The target is CTN_0877, a putative regulatory protein from Thermotoga neapolitana. Its site combines a largely hydrophobic helix face, the edge of a beta strand and the start of the chain, and the binder is a nanobody of 115 residues.

Target sequence: MYGLINIGFGNVIAGDRVIAIVNPESSPLKRMKDEAKIEGKLIDATYGRKTRSIIITDSNHIILSAIQPETIAQRFMENFYEIEKTLREGKK

Starting nanobody: QLQLVESGGGLVQAGGSMRLSCAASRNVAGMWLGWHRQAPGKQRELVAKILKMVTLSADSVKGRFTISRDNTKNTVYLQMNSLKVEDTAVYYCAAIDPEEREMYWGQGTQVTVSS

Computed backbone of the complex, before any changes:
């Protein structure tokens, strides 16, 4: 159960479609953005701020966020916290 | 039923490295996988977890430990670098099947870091 993930500026994405969350500090980022833009699969949610995370979906969309990758990852996993806690603590 | 078997533990000197493996008895591609540890006299604590290709690590090991998975081998790994004496613990592999809402634990593997 993945739920929605807040990626900044009031934008949310479907967690069940997320495959990876990566740091944008490599030259392949420019290529990835250009290719996604040409295919109509680039979603820029940075509102002009520095891109801090690249979110890759199972539909090959590239989503840019100004929120740090670790924070997006925490939000992605947060929807499982309640299930994990219940299972770890056993029957109550 | 899912069985998890850890391997790769042992004795290592501080500053050293070690790689733990956890082999699953069946397909775990859709499961949440993780490593926990329990030092003598302490509660079991999360070390790192992985869901799909997204990972998180506990603050105490961030930058030093890396969790990864190989779904073709139904195996999860923990690469431990820059080991400290306080990393001494029994390390447990864990899996959660979100569809069955079941949690599985391995038997654990001892990691001992000597100064």
């Amino acid at each position: 159960m993945y739920g929605l993930i807040n990626i900044g500026f009031g934008n949310v994405i479907a967690g069940d479609r997320v495959i990876a969350i990566v740091n944008p500090e490599s030259s392949p980022l420019k290529r990835m953005k250009d290719e996604a833009k040409i295919e109509g699969k680039l979603i820029d949610a940075t509102y002009g701020r520095k891109t801090r995370s690249i979110i890759i979906t199972d539909s090959n969309h590239i989503i840019l966020s100004a929120i740090q990758p670790e924070t997006i990852a925490q939000r992605f996993m947060e929807n499982f916290y309640e299930i994990e806690k219940t299972l770890r603590e056993g029957k109550k | 039923q899912l069985q998890l078997v850890e391997s790769g533990g042992g004795l290592v000197q501080a500053g050293g490295s070690m790689r733990l493996s956890c082999a699953a008895s069946r397909n775990v591609a859709g499961m949440w996988l993780g490593w926990h540890r329990q030092a003598p006299g302490k509660q079991r604590e999360l070390v790192a977890k992985i869901l799909k290709m997204v990972t998180l690590s506990a603050d105490s090991v961030k930058g030093r430990f890396t969790i990864s998975r190989d779904n073709t081998k139904n195996t999860v790994y923990l690469q431990m670098n820059s080991l400290k004496v306080e990393d001494t613990a029994v390390y447990y592999c864990a899996a959660i099947d979100p569809e069955e809402r079941e949690m599985y634990w391995g038997q654990g593997t001892q990691v001992t870091v000597s100064s």

Every structure and effect on binding here is a computed estimate, presumably reasonable but never measured. Numbering runs sequentially along each chain and follows no antibody scheme. Each round edits the best design so far, the parent, and is compared with it.

The nanobody's L51, in CDR2, rests against target Y2, F76 and F80, while its R101, in CDR3, touches target I83. Would we expect L51R with R101M to bind less well than the parent? Yes, far weaker binding is predicted. The variant cannot be placed reliably on the target. Burying a charge among aromatic rings is a plausible cost, but either edit could be responsible.

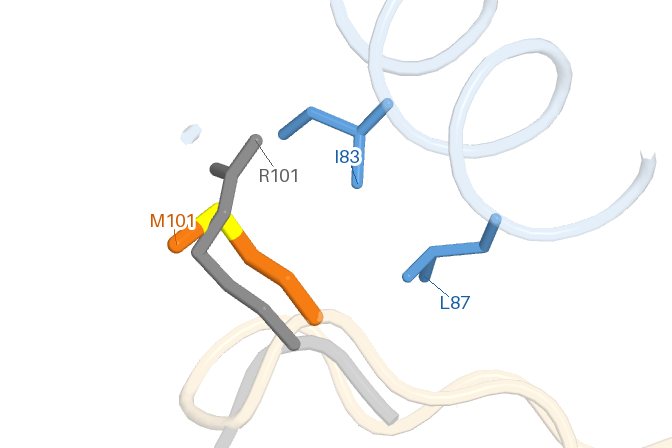
R101M is overlaid on the parent's pose, with the old side chain gray, the new one orange, and target I83 and L87 blue. The close-ups each come from a single predicted structure, whose polar contacts are dashed; a bond that most other predictions lack is treated as absent in the text.

Take that same leucine, against target Y2, F76 and F80. Does L51I help or harm predicted binding? It helps, and the edit is carried forward. Isoleucine touches target F76, M77 and F80, and elsewhere binder I96 reaches target L87 and binder E102 forms a salt bridge with target K92. The different branching may let the whole nanobody settle differently.

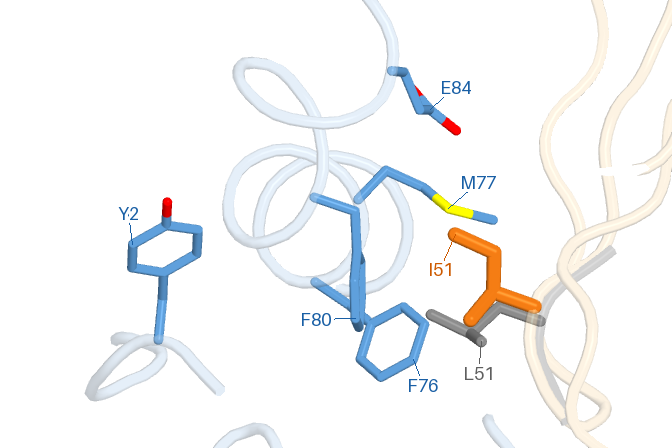
L51I is shown with target Y2, F76, M77 and F80.

In CDR1, binder W32 lies against target F80, I83 and E84. If we make W32L, does binding suffer? No, it is predicted to hold about steady, and the parent stays. Leucine keeps only the contact with target E84, which suggests that the large ring is dispensable.

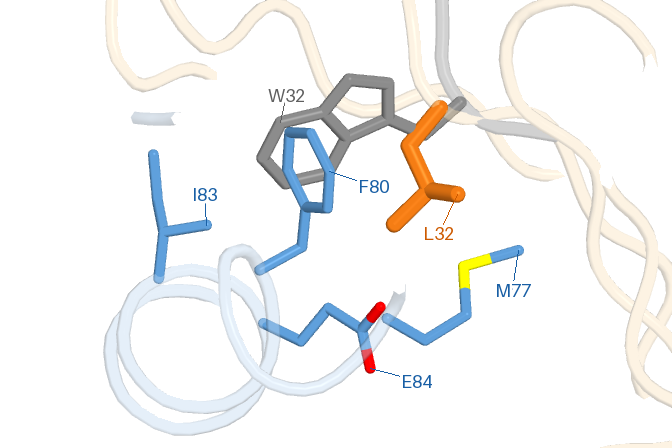
W32L is shown beside target M77, F80, I83 and E84.

Binder I51 sits against target F76, M77 and F80. True or false: I51F raises predicted affinity? False; computed affinity falls sharply. No dependable bound arrangement emerges, perhaps because a rigid ring is too bulky for this spot.

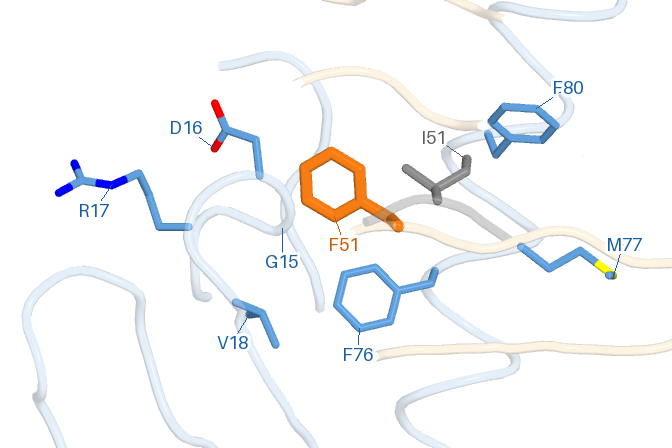
I51F appears with target residues including V18, F76, M77 and F80.

Binder P98, in CDR3, has no lasting contact with the target. Should we anticipate weaker binding from P98L? No, better binding is predicted, and this becomes the parent. Leucine reaches target M1, F80 and I83, while binder W32 leaves the latter two and hydrogen bonds to target E84. Covering that hydrophobic patch from CDR3 probably accounts for the gain.

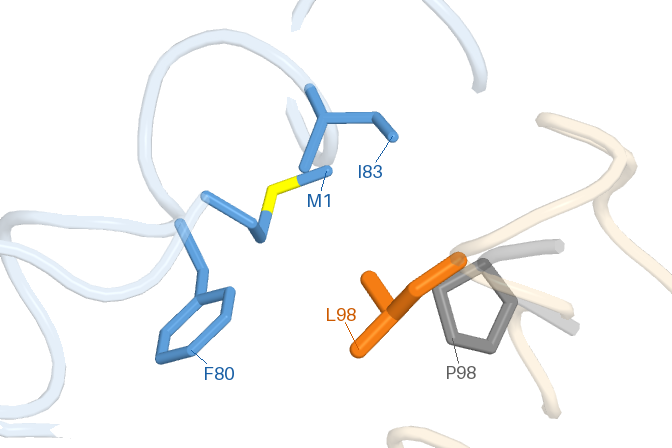
P98L is shown with target M1, F80 and I83.

Further along CDR3, R101 touches target I83, and M103 lies on target L87 and R88. Do R101N and M103N together help or harm? They do great harm to predicted binding. The variant has no trustworthy placement. Short, polar asparagines would presumably cover this stretch of helix poorly, though we cannot divide the loss between them.

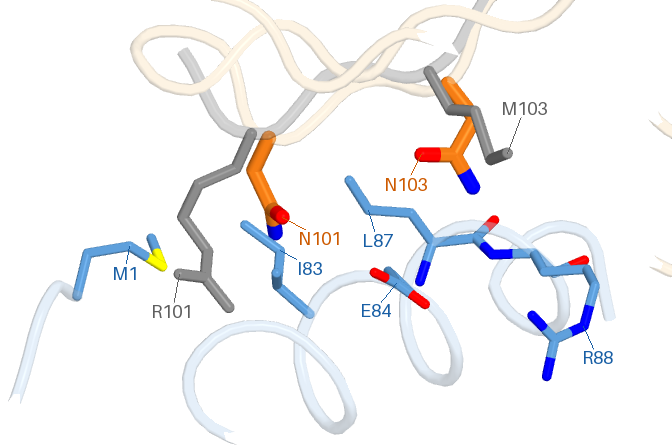
R101N and M103N are overlaid on the parent's pose near target I83, L87 and R88.

Binder L98 covers target M1, F80 and I83. Would binding suffer with L98K? Yes, it is expected to weaken. Lysine finds no stable contact, and binder W32 returns to target F80 and I83, giving up its hydrogen bond. A charged tip seems ill suited to this oily patch.

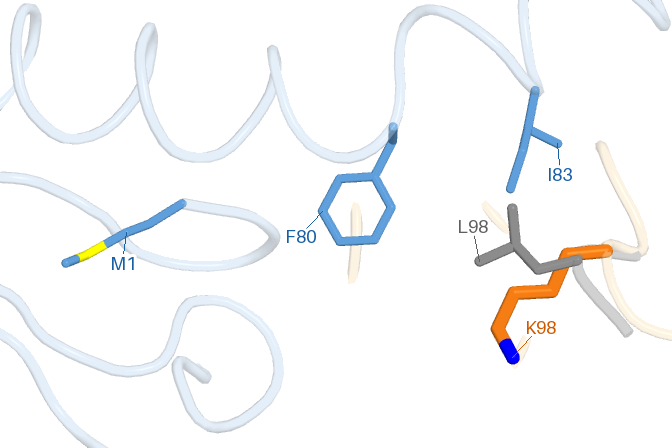
L98K is drawn beside target M1, F80 and I83.

Binder L56 leans on target Q74 and M77, and binder R101 on target I83. Is it true that L56V with R101L boosts affinity? No, predicted affinity drops steeply. There is no reliable complex to inspect. Valine may be too short to reach the helix, but notice that all three variants lacking R101 fare very badly. That points to a role for the arginine without proving one, since each carries a second edit.

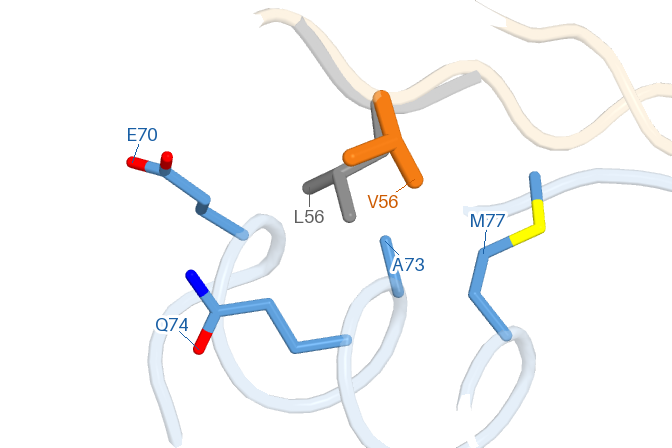
L56V is overlaid on the parent's pose near target E70, A73, Q74 and M77.

Binder W32 touches and hydrogen bonds to target E84. Binder K52 lies against target Y2 and I19 and hydrogen bonds to the backbone of target D16 and V18. Would we expect W32L with K52R to bind less well? No, we would expect better binding, and both edits join the parent. L32 touches target F80 and E84, while R52 keeps the lysine's partners. Arginine may engage the backbone carbonyls more effectively, or leucine may fit better now that binder L98 shares target F80. W32L alone is neutral in an earlier parent, but that does not settle the credit here.

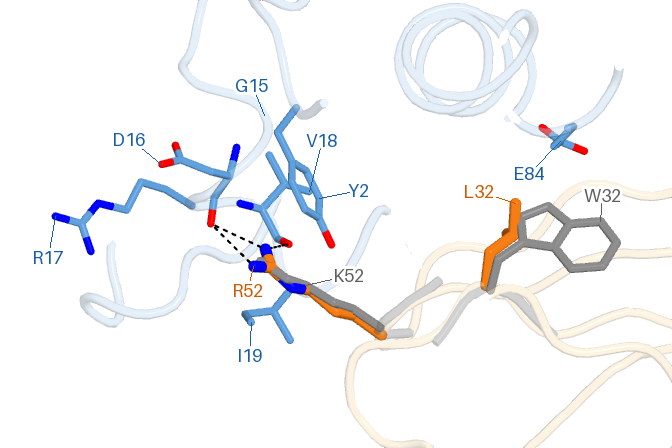
K52R and W32L are shown with target Y2, D16, V18, I19 and E84.

In this parent, I51 contacts target Y2, F76, M77 and F80. Does I51F help or harm in the new setting? It harms predicted binding. The ring reaches the same residues, but binder L98 loses target M1. Accommodating the extra bulk may disturb packing nearby.

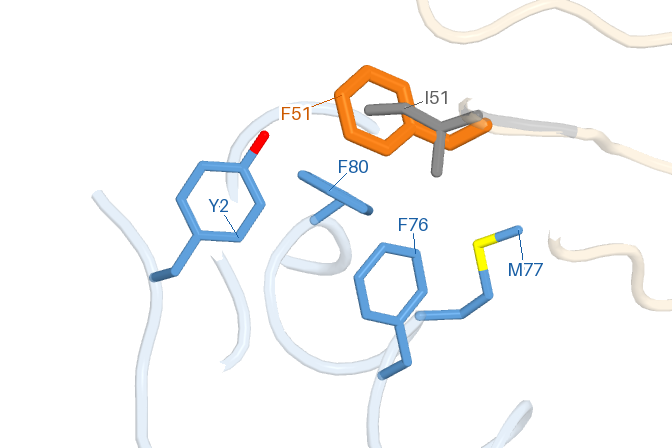
I51F is shown among target Y2, F76, M77 and F80.

Return to binder L98, on target M1, F80 and I83. If we make L98G, does binding suffer? Yes, and the predicted loss is large. Glycine only grazes the patch, and although CDR2 picks up contacts, binder L32 loses target E84 and binder I96 loses target L87. Removing the side chain probably both uncovers the patch and loosens the loop.

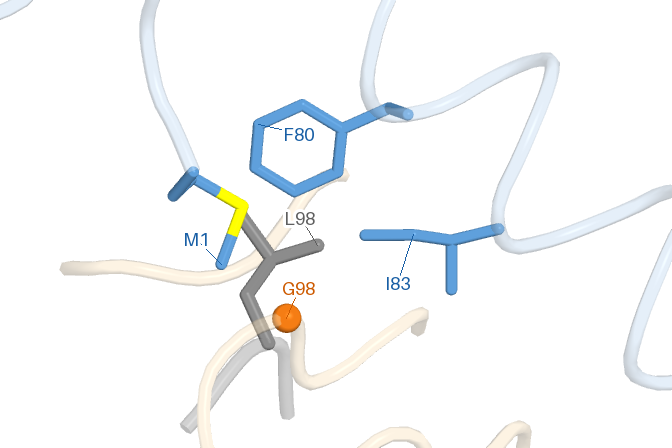
L98G appears with target M1, F80 and I83.

Binder E102 only brushes target L87. True or false: E102F increases predicted affinity? False; it stays about level, and the edit is not kept. Phenylalanine makes equally little contact, so its hydrophobic surface apparently goes unused.

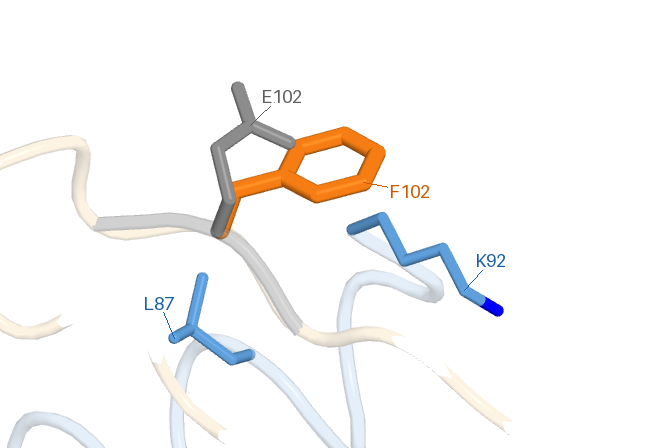
E102F is shown near target L87 and K92.

Binder L32 rests on target F80 and E84. Should we anticipate weaker binding from L32N? Yes, weaker binding is predicted. Asparagine hydrogen bonds to target E84 but leaves F80, and binder I51 and R52 both lose target Y2. The new bond, which must compete with water, seems not to repay the lost packing.

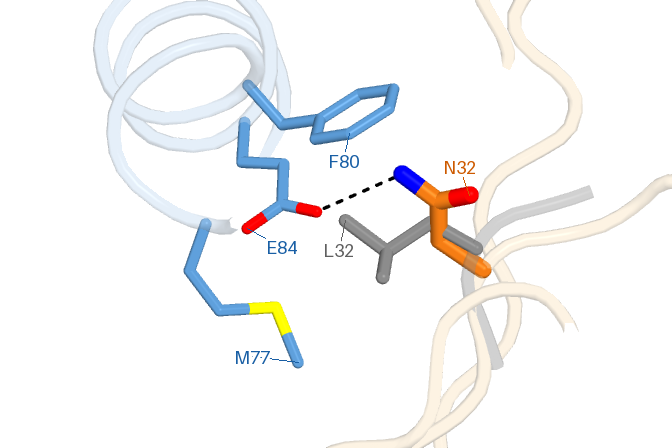
L32N is drawn with target M77, F80 and E84.

Consider binder E102 again, at the fringe of target L87. Does E102L help or harm predicted binding? Neither, really, so glutamate stays. Leucine also just skims that residue, suggesting that this position lies outside the working interface.

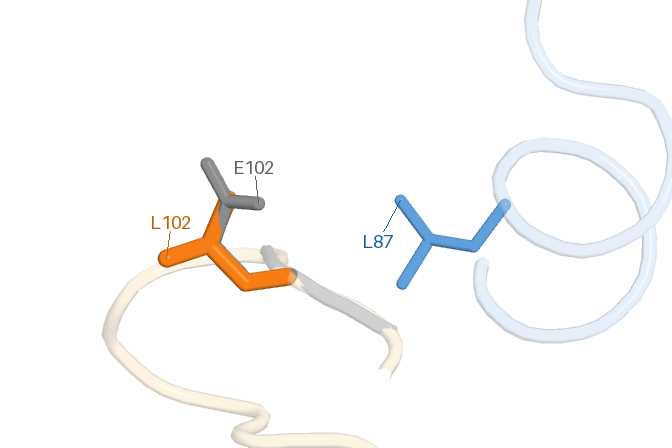
E102L is shown beside target L87.

Binder I51 still meets target Y2, F76, M77 and F80. Would binding suffer with I51Y? Yes, modelled binding weakens. Tyrosine retains those neighbours and adds a hydrogen bond to target Y2, but binder R52 loses its contact with that residue. As with phenylalanine, the ring seems to fit at a neighbour's expense.

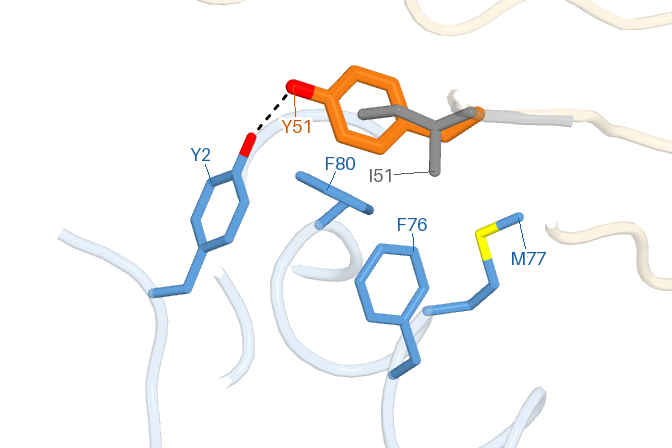
I51Y appears among target Y2, F76, M77 and F80.

L98P puts the starting proline in place of the leucine on target M1, F80 and I83. Is it true that this raises affinity? No, predicted affinity goes down. Of the three, proline touches only F80, probably because its compact ring cannot span the patch. This agrees with the earlier round that makes the opposite exchange.

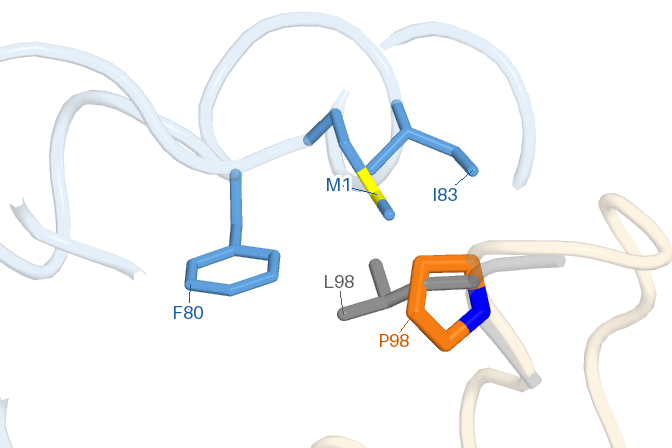
L98P is shown with target M1, F80 and I83.

L98Y offers target M1, F80 and I83 an aromatic ring in place of that leucine. Would we expect it to bind less well? Yes, weaker binding is expected. Tyrosine keeps only target F80, and binder I51 loses target Y2. Shape appears to matter here, since a larger side chain covers less of the patch.

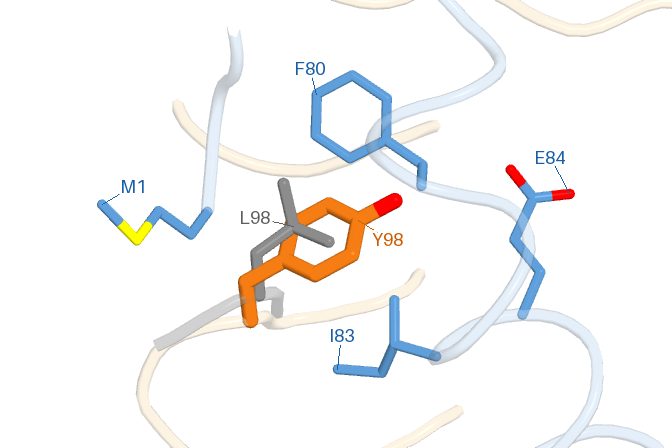
L98Y is drawn beside target M1, F80, I83 and E84.

I51L restores the starting leucine where isoleucine touches target Y2, F76, M77 and F80. Does it help or harm? It helps predicted binding, and the edit is kept. Leucine has the same partners, so the contacts do not explain the gain. The second round favors the reverse edit, so the intervening edits at binder positions 32, 52 and 98 may have changed which shape fits best.

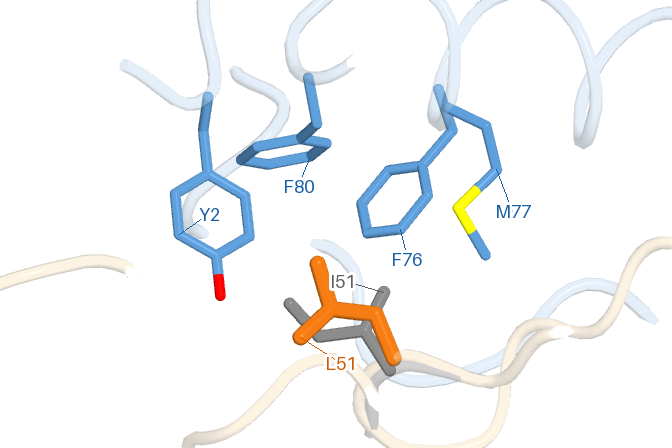
I51L is shown among target Y2, F76, M77 and F80.

Binder L32 touches target F80 and E84, while binder R52 lies along target Y2 and I19 and bonds to the backbone of target D16 and V18. True or false: L32Y with R52H boosts predicted affinity? False; computed affinity falls a long way. Tyrosine adds contact with target M77 and a hydrogen bond to E84. Histidine keeps target V18 and I19 but loses D16 and Y2, and binder K49 no longer rests on target E84. Histidine's shorter reach and crowding by tyrosine are both plausible causes, which this round cannot separate.

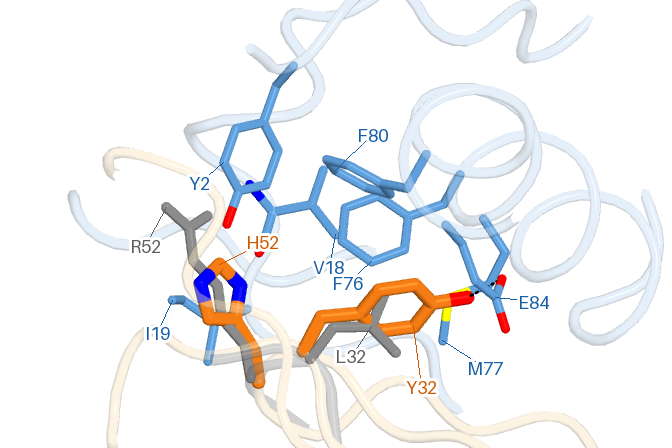
R52H and L32Y appear with target Y2, V18, I19, M77, F80 and E84.

The best design overall is the parent left by I51L. It differs from the start by W32L, K52R and P98L, and it is predicted to bind far better, with a confidently modelled interface.

Final nanobody: QLQLVESGGGLVQAGGSMRLSCAASRNVAGMLLGWHRQAPGKQRELVAKILRMVTLSADSVKGRFTISRDNTKNTVYLQMNSLKVEDTAVYYCAAIDLEEREMYWGQGTQVTVSS

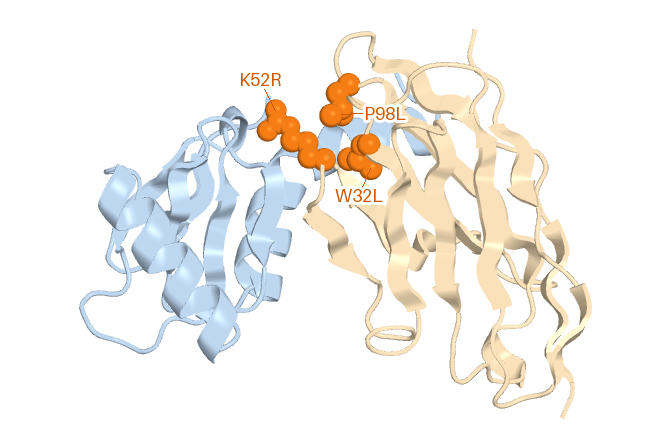
The whole final complex shows the target in pale blue and the nanobody in pale orange, with side chains that differ from the start as orange spheres.

So what does this target want from a binder? The predictions favor medium-sized aliphatic side chains around target F80, supplied by leucines at binder positions 32, 51 and 98. At 98, leucine outperforms proline, lysine, tyrosine and especially glycine. At 51, the choice between leucine and isoleucine depends on the rest of the design, and at 32, tryptophan does about as well as leucine in an earlier parent.

At the strand edge, the predictions favor a long hydrogen bond donor at binder position 52, arginine in the best design, reaching the backbone of target D16 and V18. Beside it, binder M53 pairs backbone to backbone with target I19. Binder V54, L56, I96 and M103 extend the packing along the helix, and binder K49 and K62 form salt bridges with target E84 and E70 respectively, though no round isolates these contributions.

The predictions argue against aromatic rings at binder positions 51 and 98, and against trading packing for a small polar side chain at 32. They suggest caution in replacing binder R101, although that evidence comes only from paired edits, and they show no benefit from a hydrophobic residue at 102, which hardly reaches the target.